# Designing a minibinder against a Streptomyces anti-anti-sigma factor

The target is an anti-anti-sigma factor from Streptomyces.

Target sequence: MTHIPSPCRVRDVPGRGTLFVLPPEIDLSNAPALCAGVLAHAAARPARLRLLVLDLTQTEFMDSQGARLVLDVLHRLPPHIRLRVAAAPYGIPRRVLEVTGVRRDVPVYDDPEQALRA

Starting minibinder: SVEEEKGGLRVKMAFFKVPDGGLEVHMRFHSKEADESVSIIVKIPFSDELEIEIEVDGRTVTVTVNGETFTAKFKNKIKKVDIKLKVKVNVDDQ

The predicted pose of the binder on its target:
Amino acid sequence: MTHIPSPCRVRDVPGRGTLFVLPPEIDLSNAPALCAGVLAHAAARPARLRLLVLDLTQTEFMDSQGARLVLDVLHRLPPHIRLRVAAAPYGIPRRVLEVTGVRRDVPVYDDPEQALRA
Amino acid sequence: SVEEEKGGLRVKMAFFKVPDGGLEVHMRFHSKEADESVSIIVKIPFSDELEIEIEVDGRTVTVTVNGETFTAKFKNKIKKVDIKLKVKVNVDDQ
Repeated sequence: MTHIPSPCRVRDVPGRGTLFVLPPEIDLSNAPALCAGVLAHAAARPARLRLLVLDLTQTEFMDSQGARLVLDVLHRLPPHIRLRVAAAPYGIPRRVLEVTGVRRDVPVYDDPEQALRA
Repeated sequence: SVEEEKGGLRVKMAFFKVPDGGLEVHMRFHSKEADESVSIIVKIPFSDELEIEIEVDGRTVTVTVNGETFTAKFKNKIKKVDIKLKVKVNVDDQ
């Protein structure tokens, strides 16, 4: 069976949640696959998983498809799993989430450790 | 988003209409030669068509958008590049 490499890195943090480190660029070419991958990973986890963090601190560019990705994950996650986002304070992803209004619906933190602890 | 490449310089752009009626332009410049990227985020008056000139000379990227000029710097010297384009703005997230 042929495997396609995951477009993002996944780190389970015992007692806290699962962290998804998103790639350097997000646009239409990869956003749907990233969304599907995140949701598939969440569905494969034990029912006691309560927190999922999308880590955009390694992402250097995204357009509106990156904002769509965050909203699609939010709307399709099981309701017992909280979604948080990490995005660097002066980075492009942080600004995209601001101008698109996504920040009104999903908490955004300066780095993944803050998102995990909150 | 819009992508253009010339002379080893790749440019990505995204456009967002902001609440006060302006246009926010996000630009990412990547030099394959230097394996280095720089970004510029600017706000200009809204327009559905942009005349854009991008010039790299030395370390400096100079971008002119509808007559307004903005700069950023690479850490390394980059091969000279001059890109001129007209873009019809399809507002991302419309």

All structures here, and all gains and losses in binding, are computed estimates rather than measurements.

## The hydrophobic patch and its rim

Design 1 changes the binder's Phe16Thr and Ile41Phe. Phe16, on strand 2, lies against the target's Asp63, Ser64, Val96, Val99 and Thr100; Ile41, on strand 4, meets the target's Ile92 and Arg95. The predicted effect is strongly unfavorable for binding. No reliable complex emerges, but threonine probably covers too little of the valine patch.

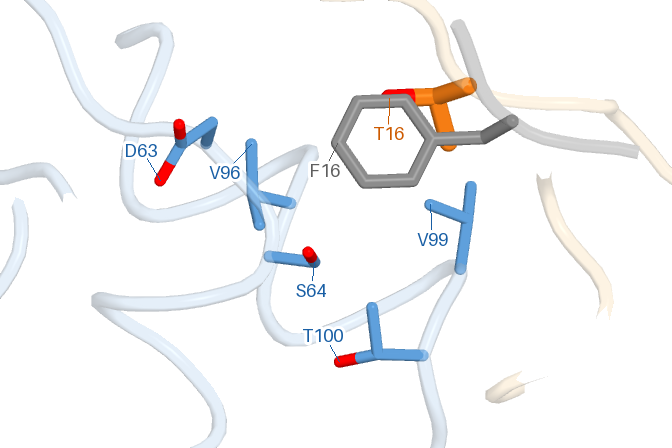
Phe16Thr beside the target's Asp63, Ser64, Val96, Val99 and Thr100, with the old side chain gray, the new one orange and target residues blue. The close-ups each come from a single predicted structure, whose polar contacts are dashed; only those that persist from model to model count as bonds in the text.

Design 2 combines Met13Ile, Phe16Leu, Glu24Pro and Asp93Val. Besides Phe16, these replace residues that graze the target's Phe61 (Met13), pair with its Arg95 (Glu24) and touch its Thr100 (Asp93). Of the two designs, the running best is by far the better predicted binder. The variant's placement is uncertain; proline removes a charge and may distort strand 3.

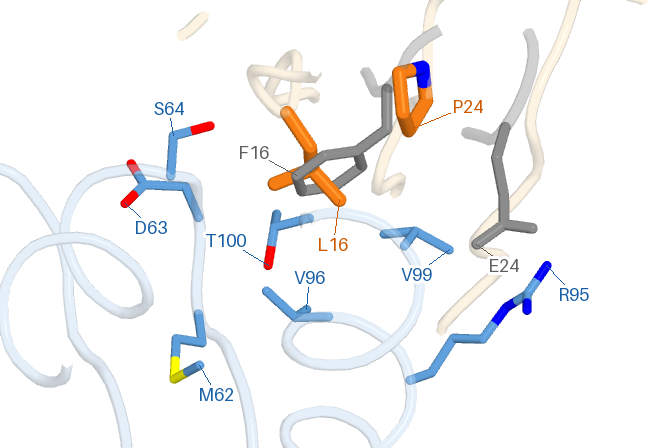
Phe16Leu and Glu24Pro near the target's Asp63, Arg95, Val96 and Val99.

Design 3 carries Phe16Met, Arg28Gln, Asp92Asn and Asp93Glu. The binder's Arg28, on strand 3, forms a salt bridge with the target's Glu60 and rests on its Phe61. Asp92, in the binder's tail, touches the target's Ser64 near the like-charged Asp63. Computed scoring places the variant below the running best. Met16 reaches only the two valines, Gln28 hydrogen-bonds to Glu60, and both tail residues lose contact, so thinner coverage is a plausible cause.

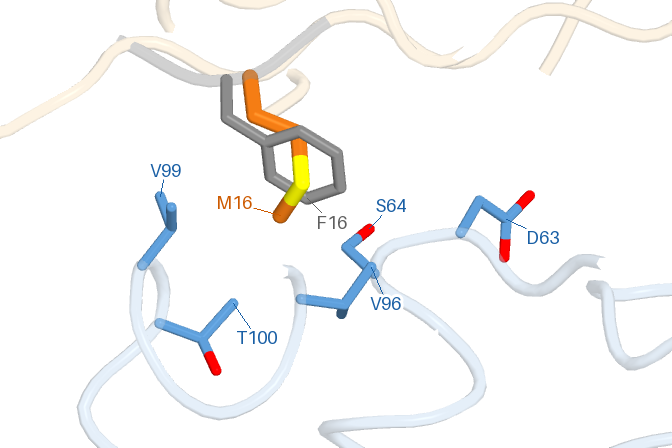
Phe16Met with the target's Asp63, Ser64, Val96, Val99 and Thr100.

Design 4 makes Ala14Met, Phe16Val, Val18Trp and Arg28Lys. On strand 2, Ala14 sits against the target's Asp63 and Val18 brushes its Val99. These changes probably leave the binder holding the target far less tightly. The model finds no dependable arrangement; shrinking the middle side chain while enlarging both neighbors may spoil the strand's fit.

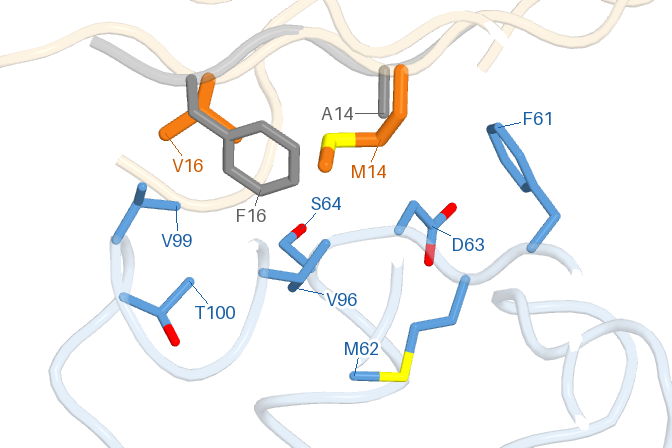
Phe16Val and Ala14Met near the target's Phe61, Asp63, Val96 and Val99.

Design 5 brings Phe16Met, Val18Leu, Glu24His and Arg28Tyr, replacing the partners of the target's valine patch, Arg95 and Glu60. The computed effect on binding is very unfavorable. Met16 keeps most of the ring's contacts, Leu18 still skims Val99, and Tyr28 hydrogen-bonds to the target's Glu25 and Glu60. His24, however, trades Arg95 for Val99, and the lost charge pairing may contribute.

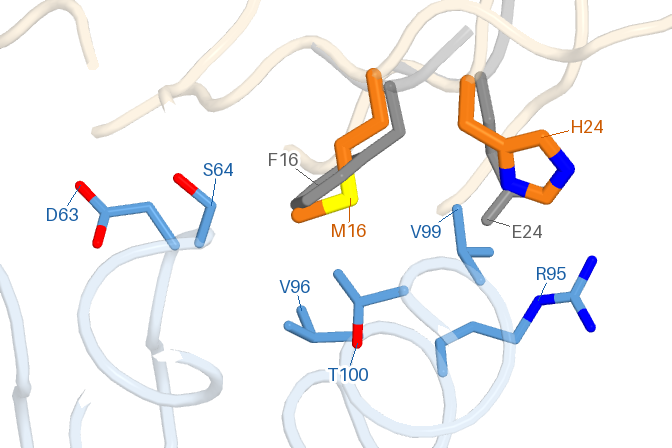
Phe16Met and Glu24His near the target's Arg95, Val96 and Val99.

Design 6 has Ser1Asn, Phe16Gln, Glu24Ala and Arg28Leu. The binder's Ser1 touches the target's Phe61 and Asp63, hydrogen-bonding to the latter. Between this variant and the running best, prediction heavily favors the running best. Asn1 keeps only the hydrogen bond, Gln16 touches only Val99, and Ala24 leaves Arg95, while Leu28 still lies on Glu60 and Phe61. A polar amide likely suits the valine patch poorly.

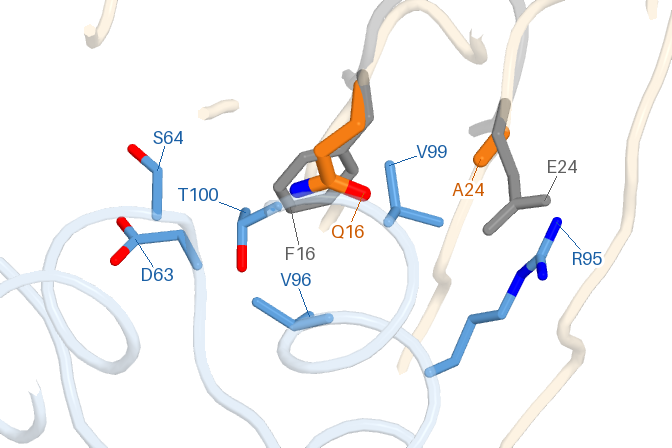
Phe16Gln and Glu24Ala near the target's Arg95, Val96 and Val99.

Design 7 introduces Phe16Pro, Arg28Ala, Ile41Phe and Asp92Gln, at positions facing the target's valines, Glu60, Ile92 and Ser64, respectively. Its predicted binding falls far below the running best. Phe41 extends to the target's Tyr90 and Gly91, but Pro16 and Gln92 hold no stable contact and Ala28 retains only Phe61. The extra surface apparently cannot offset an uncovered valine patch and a proline within the strand.

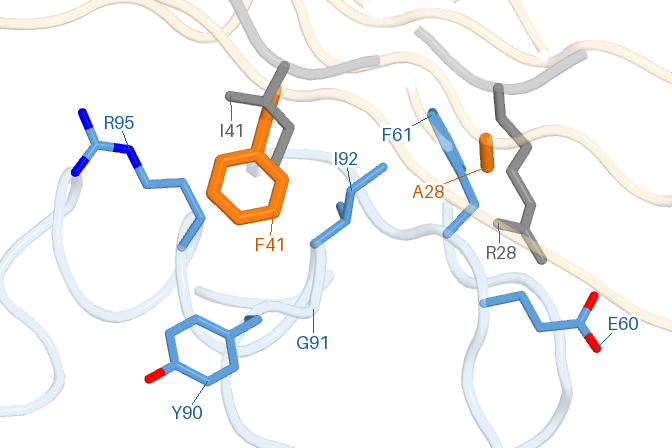
Ile41Phe and Arg28Ala with the target's Glu60, Phe61, Tyr90, Gly91, Ile92 and Arg95.

Design 8 pairs Ala14Arg with Phe16Glu, both replacing residues that touch the target's Asp63. The pair probably makes binding much weaker. No trustworthy complex is predicted; glutamate would put a negative charge beside both Asp63 and the nonpolar valines.

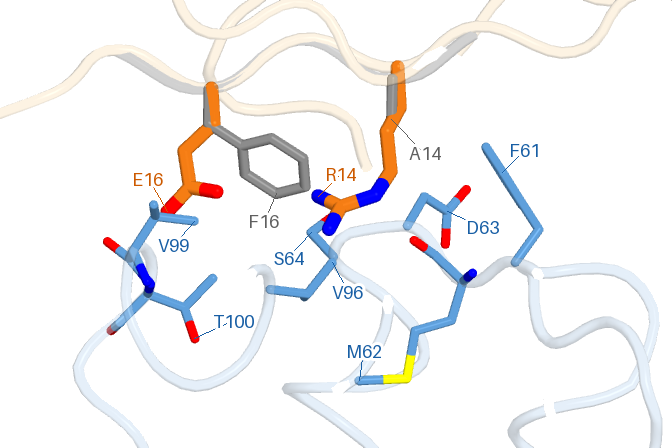
Phe16Glu and Ala14Arg, overlaid on the earlier design's pose, near the target's Asp63, Val96 and Val99.

## The acidic edge and strand 2

Design 9 makes Arg10Glu, Ala14Pro, Met27Trp and Ser39Met. The binder's Arg10 forms a salt bridge with the target's Glu25, while Ser39 touches the target's Ile92 and Met27 just reaches it. The predicted effect is sharply unfavorable. The binder shifts: Glu10 and Trp27 make no lasting contact, Met39 meets Glu60, and Ser1 loses Asp63. Charge reversal opposite Glu25 and proline in strand 2 are both suspects.

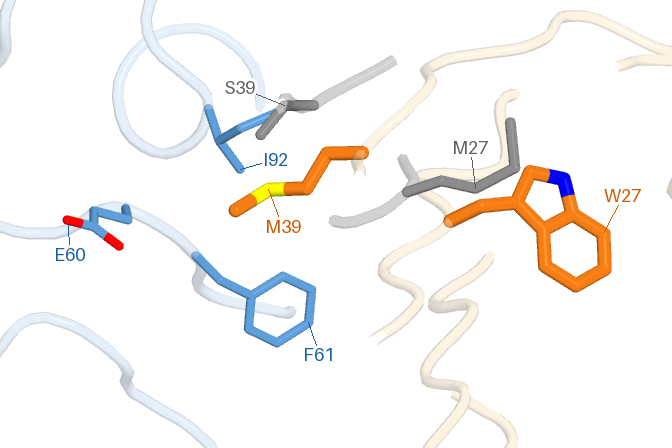
Ser39Met and Met27Trp with the target's Glu60, Phe61 and Ile92.

Design 10 joins Lys12Ala and Met13Phe. The binder's Lys12 bridges the target's Glu25 and Asp27 and lies on its Phe61, which Met13 only grazes. Of the two designs, the better predicted binder is the running best. Phe13 adds little, Ala12 keeps only Phe61, and the binder's Glu3 now sits near both target acids. Losing attraction and gaining repulsion could explain the drop.

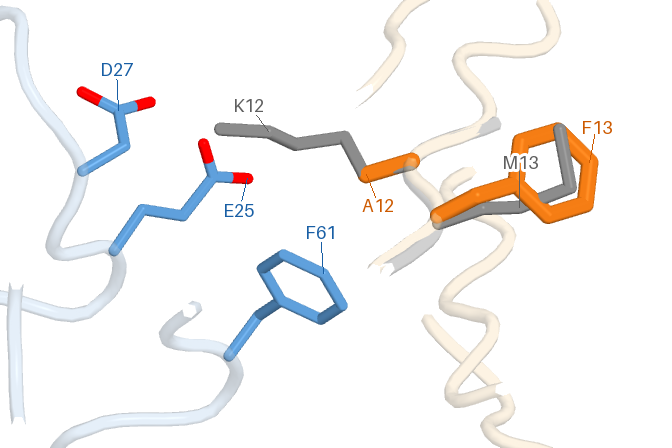
Lys12Ala and Met13Phe with the target's Glu25, Asp27 and Phe61.

Design 11 uses Ala14Val and Phe16Val, opposite the target's Asp63 and valine patch. Computed scoring puts it far beneath the running best. Its docking is unresolved. Valine suits strands, but probably lacks the reach needed at position 16.

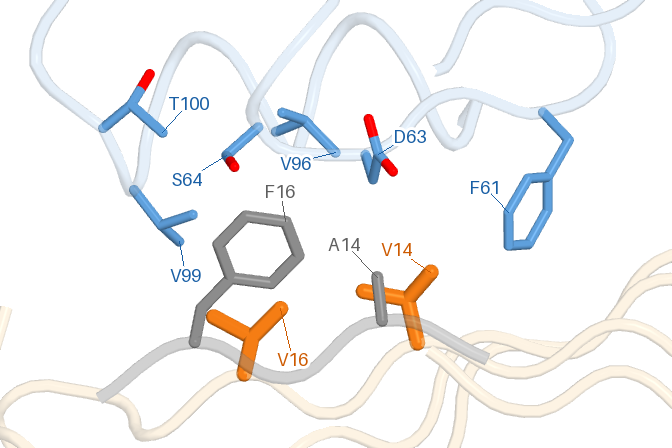
Phe16Val and Ala14Val near the target's Phe61, Asp63, Val96 and Val99.

Design 12 has Phe16Tyr and Glu24Leu, replacing the ring on the target's valines and the partner of its Arg95. The variant is expected to bind far less tightly. Tyr16 hydrogen-bonds to the backbone of the target's Met62 and Asp63 but leaves Val99, and Leu24 touches Arg95 without pairing charges. The binder's His26 also loses the target's Arg95 and Val96, suggesting that the new hydrogen bonds come at the expense of nearby packing.

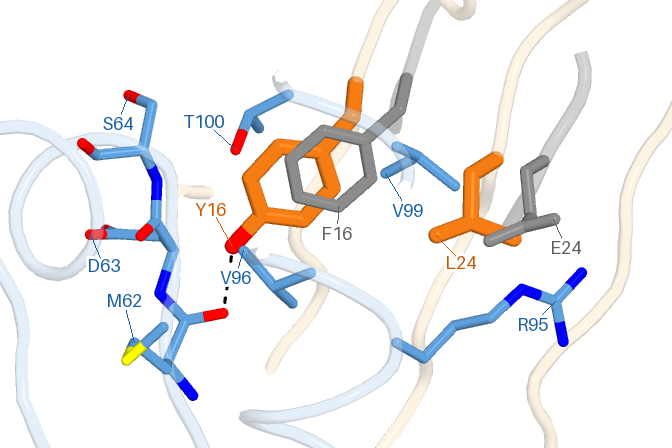
Phe16Tyr and Glu24Leu near the target's Met62, Asp63, Arg95 and Val99.

Design 13 combines Arg10His, Ala14Arg, Arg28His and Asp92Thr, at positions contacting the target's Glu25, Asp63, Glu60 and Ser64, respectively. The modelled effect on binding is highly unfavorable. Arg14 gains a salt bridge to Asp63 and His28 a hydrogen bond to Glu25, but His10 and Thr92 disengage, and the binder's Ser1 and Phe16 both lose Asp63. The long arginine may crowd out its neighbors.

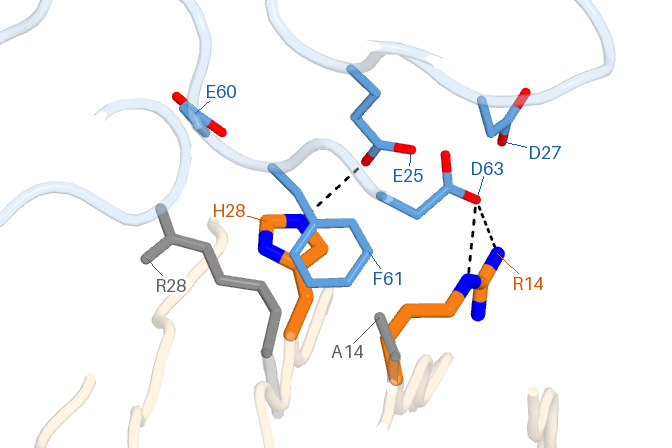
Arg28His and Ala14Arg with the target's Glu25, Asp27, Glu60, Phe61 and Asp63.

## The tail and the central strands

Design 14 makes Val18Leu and Asp92Glu. Val18 skims the target's Val99, and Asp92 touches its Ser64. Of the two designs, the better predicted binder is the variant, which becomes the running best. Leu18 lightly touches the target's Arg95 and Val99, while Glu92 hydrogen-bonds to both the side chain and backbone of Ser64. Its extra reach may outweigh the remaining repulsion from Asp63, though neither change is tested alone.

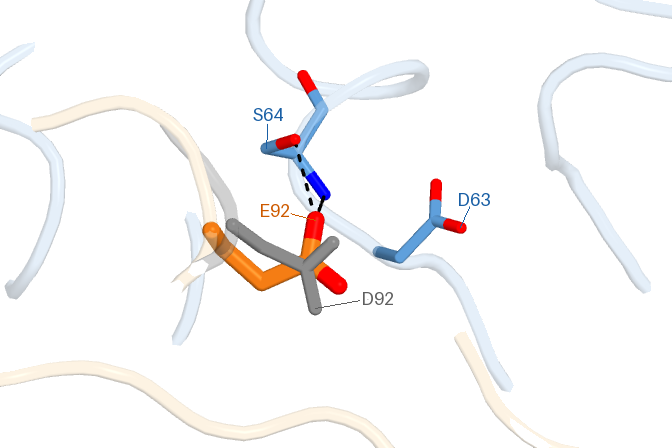
Asp92Glu with the target's Asp63 and Ser64.

Design 15 adds Lys17Leu, Arg28Leu, Ile40Leu and Val91Ile. Only Arg28 has steady target contacts, now forming salt bridges with Glu25 and Glu60 and resting on Phe61. Computed scoring places the variant above the running best, and all four changes carry forward. Leu28 lies against the same three target residues without salt bridges; the other three still make no stable contact. The contacts do not explain the gain, and design 6 also carries Leu28, so no single change earns the credit.

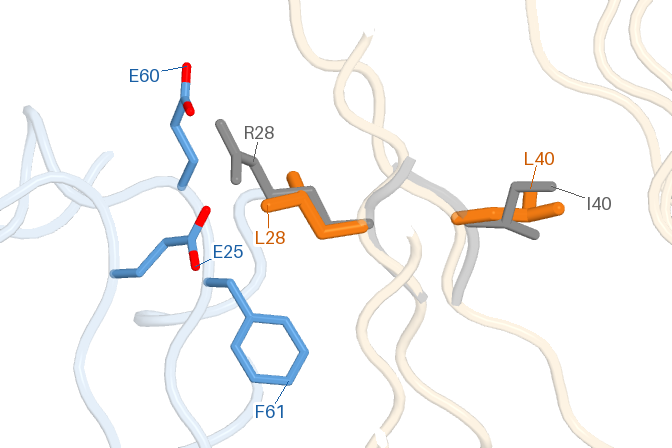
Arg28Leu and Ile40Leu, shown with the target's Glu25, Glu60 and Phe61.

Design 16 tries Lys12Gln and Glu24Asp, replacing the partners of the target's Glu25 and Asp27, and of its Arg95. These probably leave the binder holding less tightly. Gln12 keeps only the target's Phe61, Asp24 keeps its salt bridge but loses its packing, and the binder's Glu92 loses its bond to the Ser64 backbone. As in design 10, neutralizing position 12 may be costly.

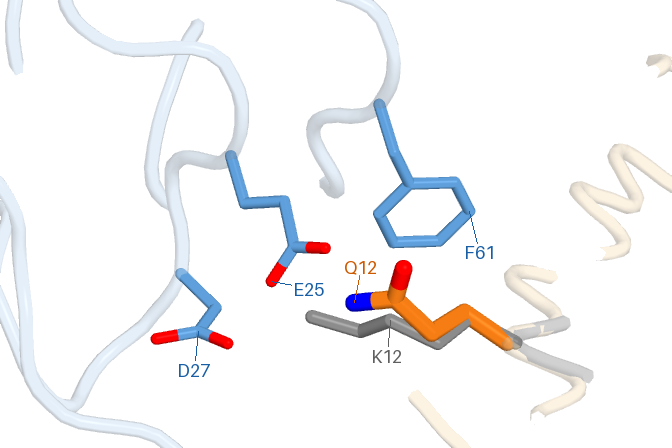
Lys12Gln with the target's Glu25, Asp27 and Phe61.

Design 17 carries Arg10Tyr, Ala14Gly, His26Tyr and Leu28Ile. The old residues meet the target's Glu25 (Arg10), Asp63 (Ala14), Arg95 and Val96 (His26), and Glu25, Glu60 and Phe61 (Leu28). The predicted effect is strongly unfavorable. No credible complex is available to show why, though tyrosine cannot keep Arg10's salt bridge and glycine may loosen strand 2.

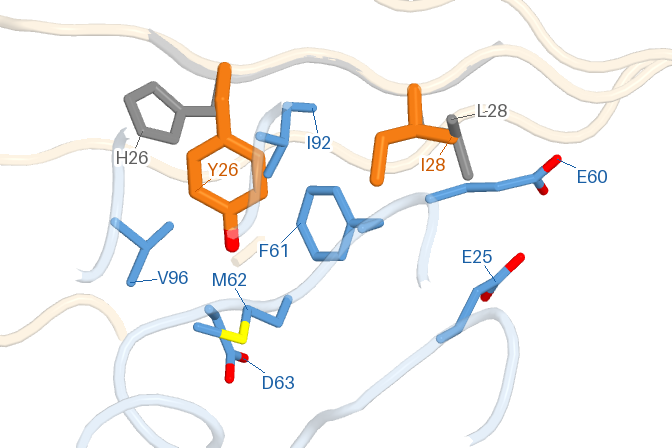
His26Tyr and Leu28Ile, overlaid on the earlier design's pose, near the target's Glu60, Phe61, Ile92 and Val96.

Design 18 pairs Lys12Arg with Phe16Ile. Lys12 bridges the target's Glu25 and Asp27, and Phe16 now covers just its Val96 and Val99. The running best is the better predicted binder of the two. Arg12 preserves both salt bridges, but Ile16 reaches only Val99 and the binder's Glu92 loosens from the target's Ser64. Reduced packing seems the likelier cause.

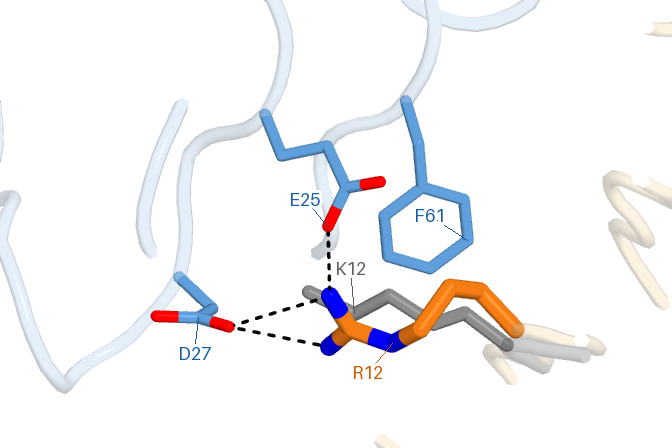
Lys12Arg with the target's Glu25, Asp27 and Phe61.

## What the target wants

The best design overall is design 15, carrying Lys17Leu, Val18Leu, Arg28Leu, Ile40Leu, Val91Ile and Asp92Glu. It is predicted to bind better than the start, through a confidently modelled interface.

Final sequence: SVEEEKGGLRVKMAFFLLPDGGLEVHMLFHSKEADESVSLIVKIPFSDELEIEIEVDGRTVTVTVNGETFTAKFKNKIKKVDIKLKVKVNIEDQ

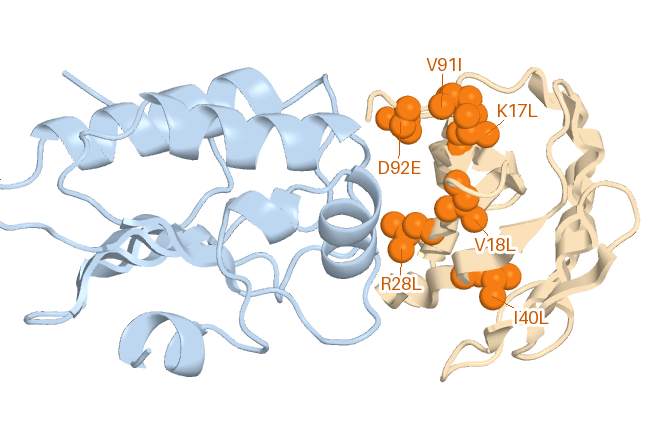
The final complex, with the target pale blue, the binder pale orange and side chains that differ from the start as orange spheres.

The predictions favor phenylalanine at binder position 16, over the target's Val96 and Val99. Every design replacing it fares worse, although always with other changes present. The binder's His26, Ser39 and Ile41 extend this packing across the target's Val96, Arg95 and Ile92.

Around that patch, the predictions favor complementary charge: positive residues at binder positions 10 and 12 facing the target's Glu25 and Asp27, and glutamate at 24 facing its Arg95. Binder position 28 accepts leucine against the target's Phe61 and needs no salt bridge. Small binder residues, Ser1 and Ala14, suit the target's Asp63, and glutamate at binder position 92 reaches the target's Ser64.

The predictions argue against prolines in the contacting strands, bulk at position 14, smaller or more polar side chains at 16, and removing the charges at 10, 12 or 24. A new hydrogen bond or salt bridge does not appear to pay when existing contacts are lost along with it.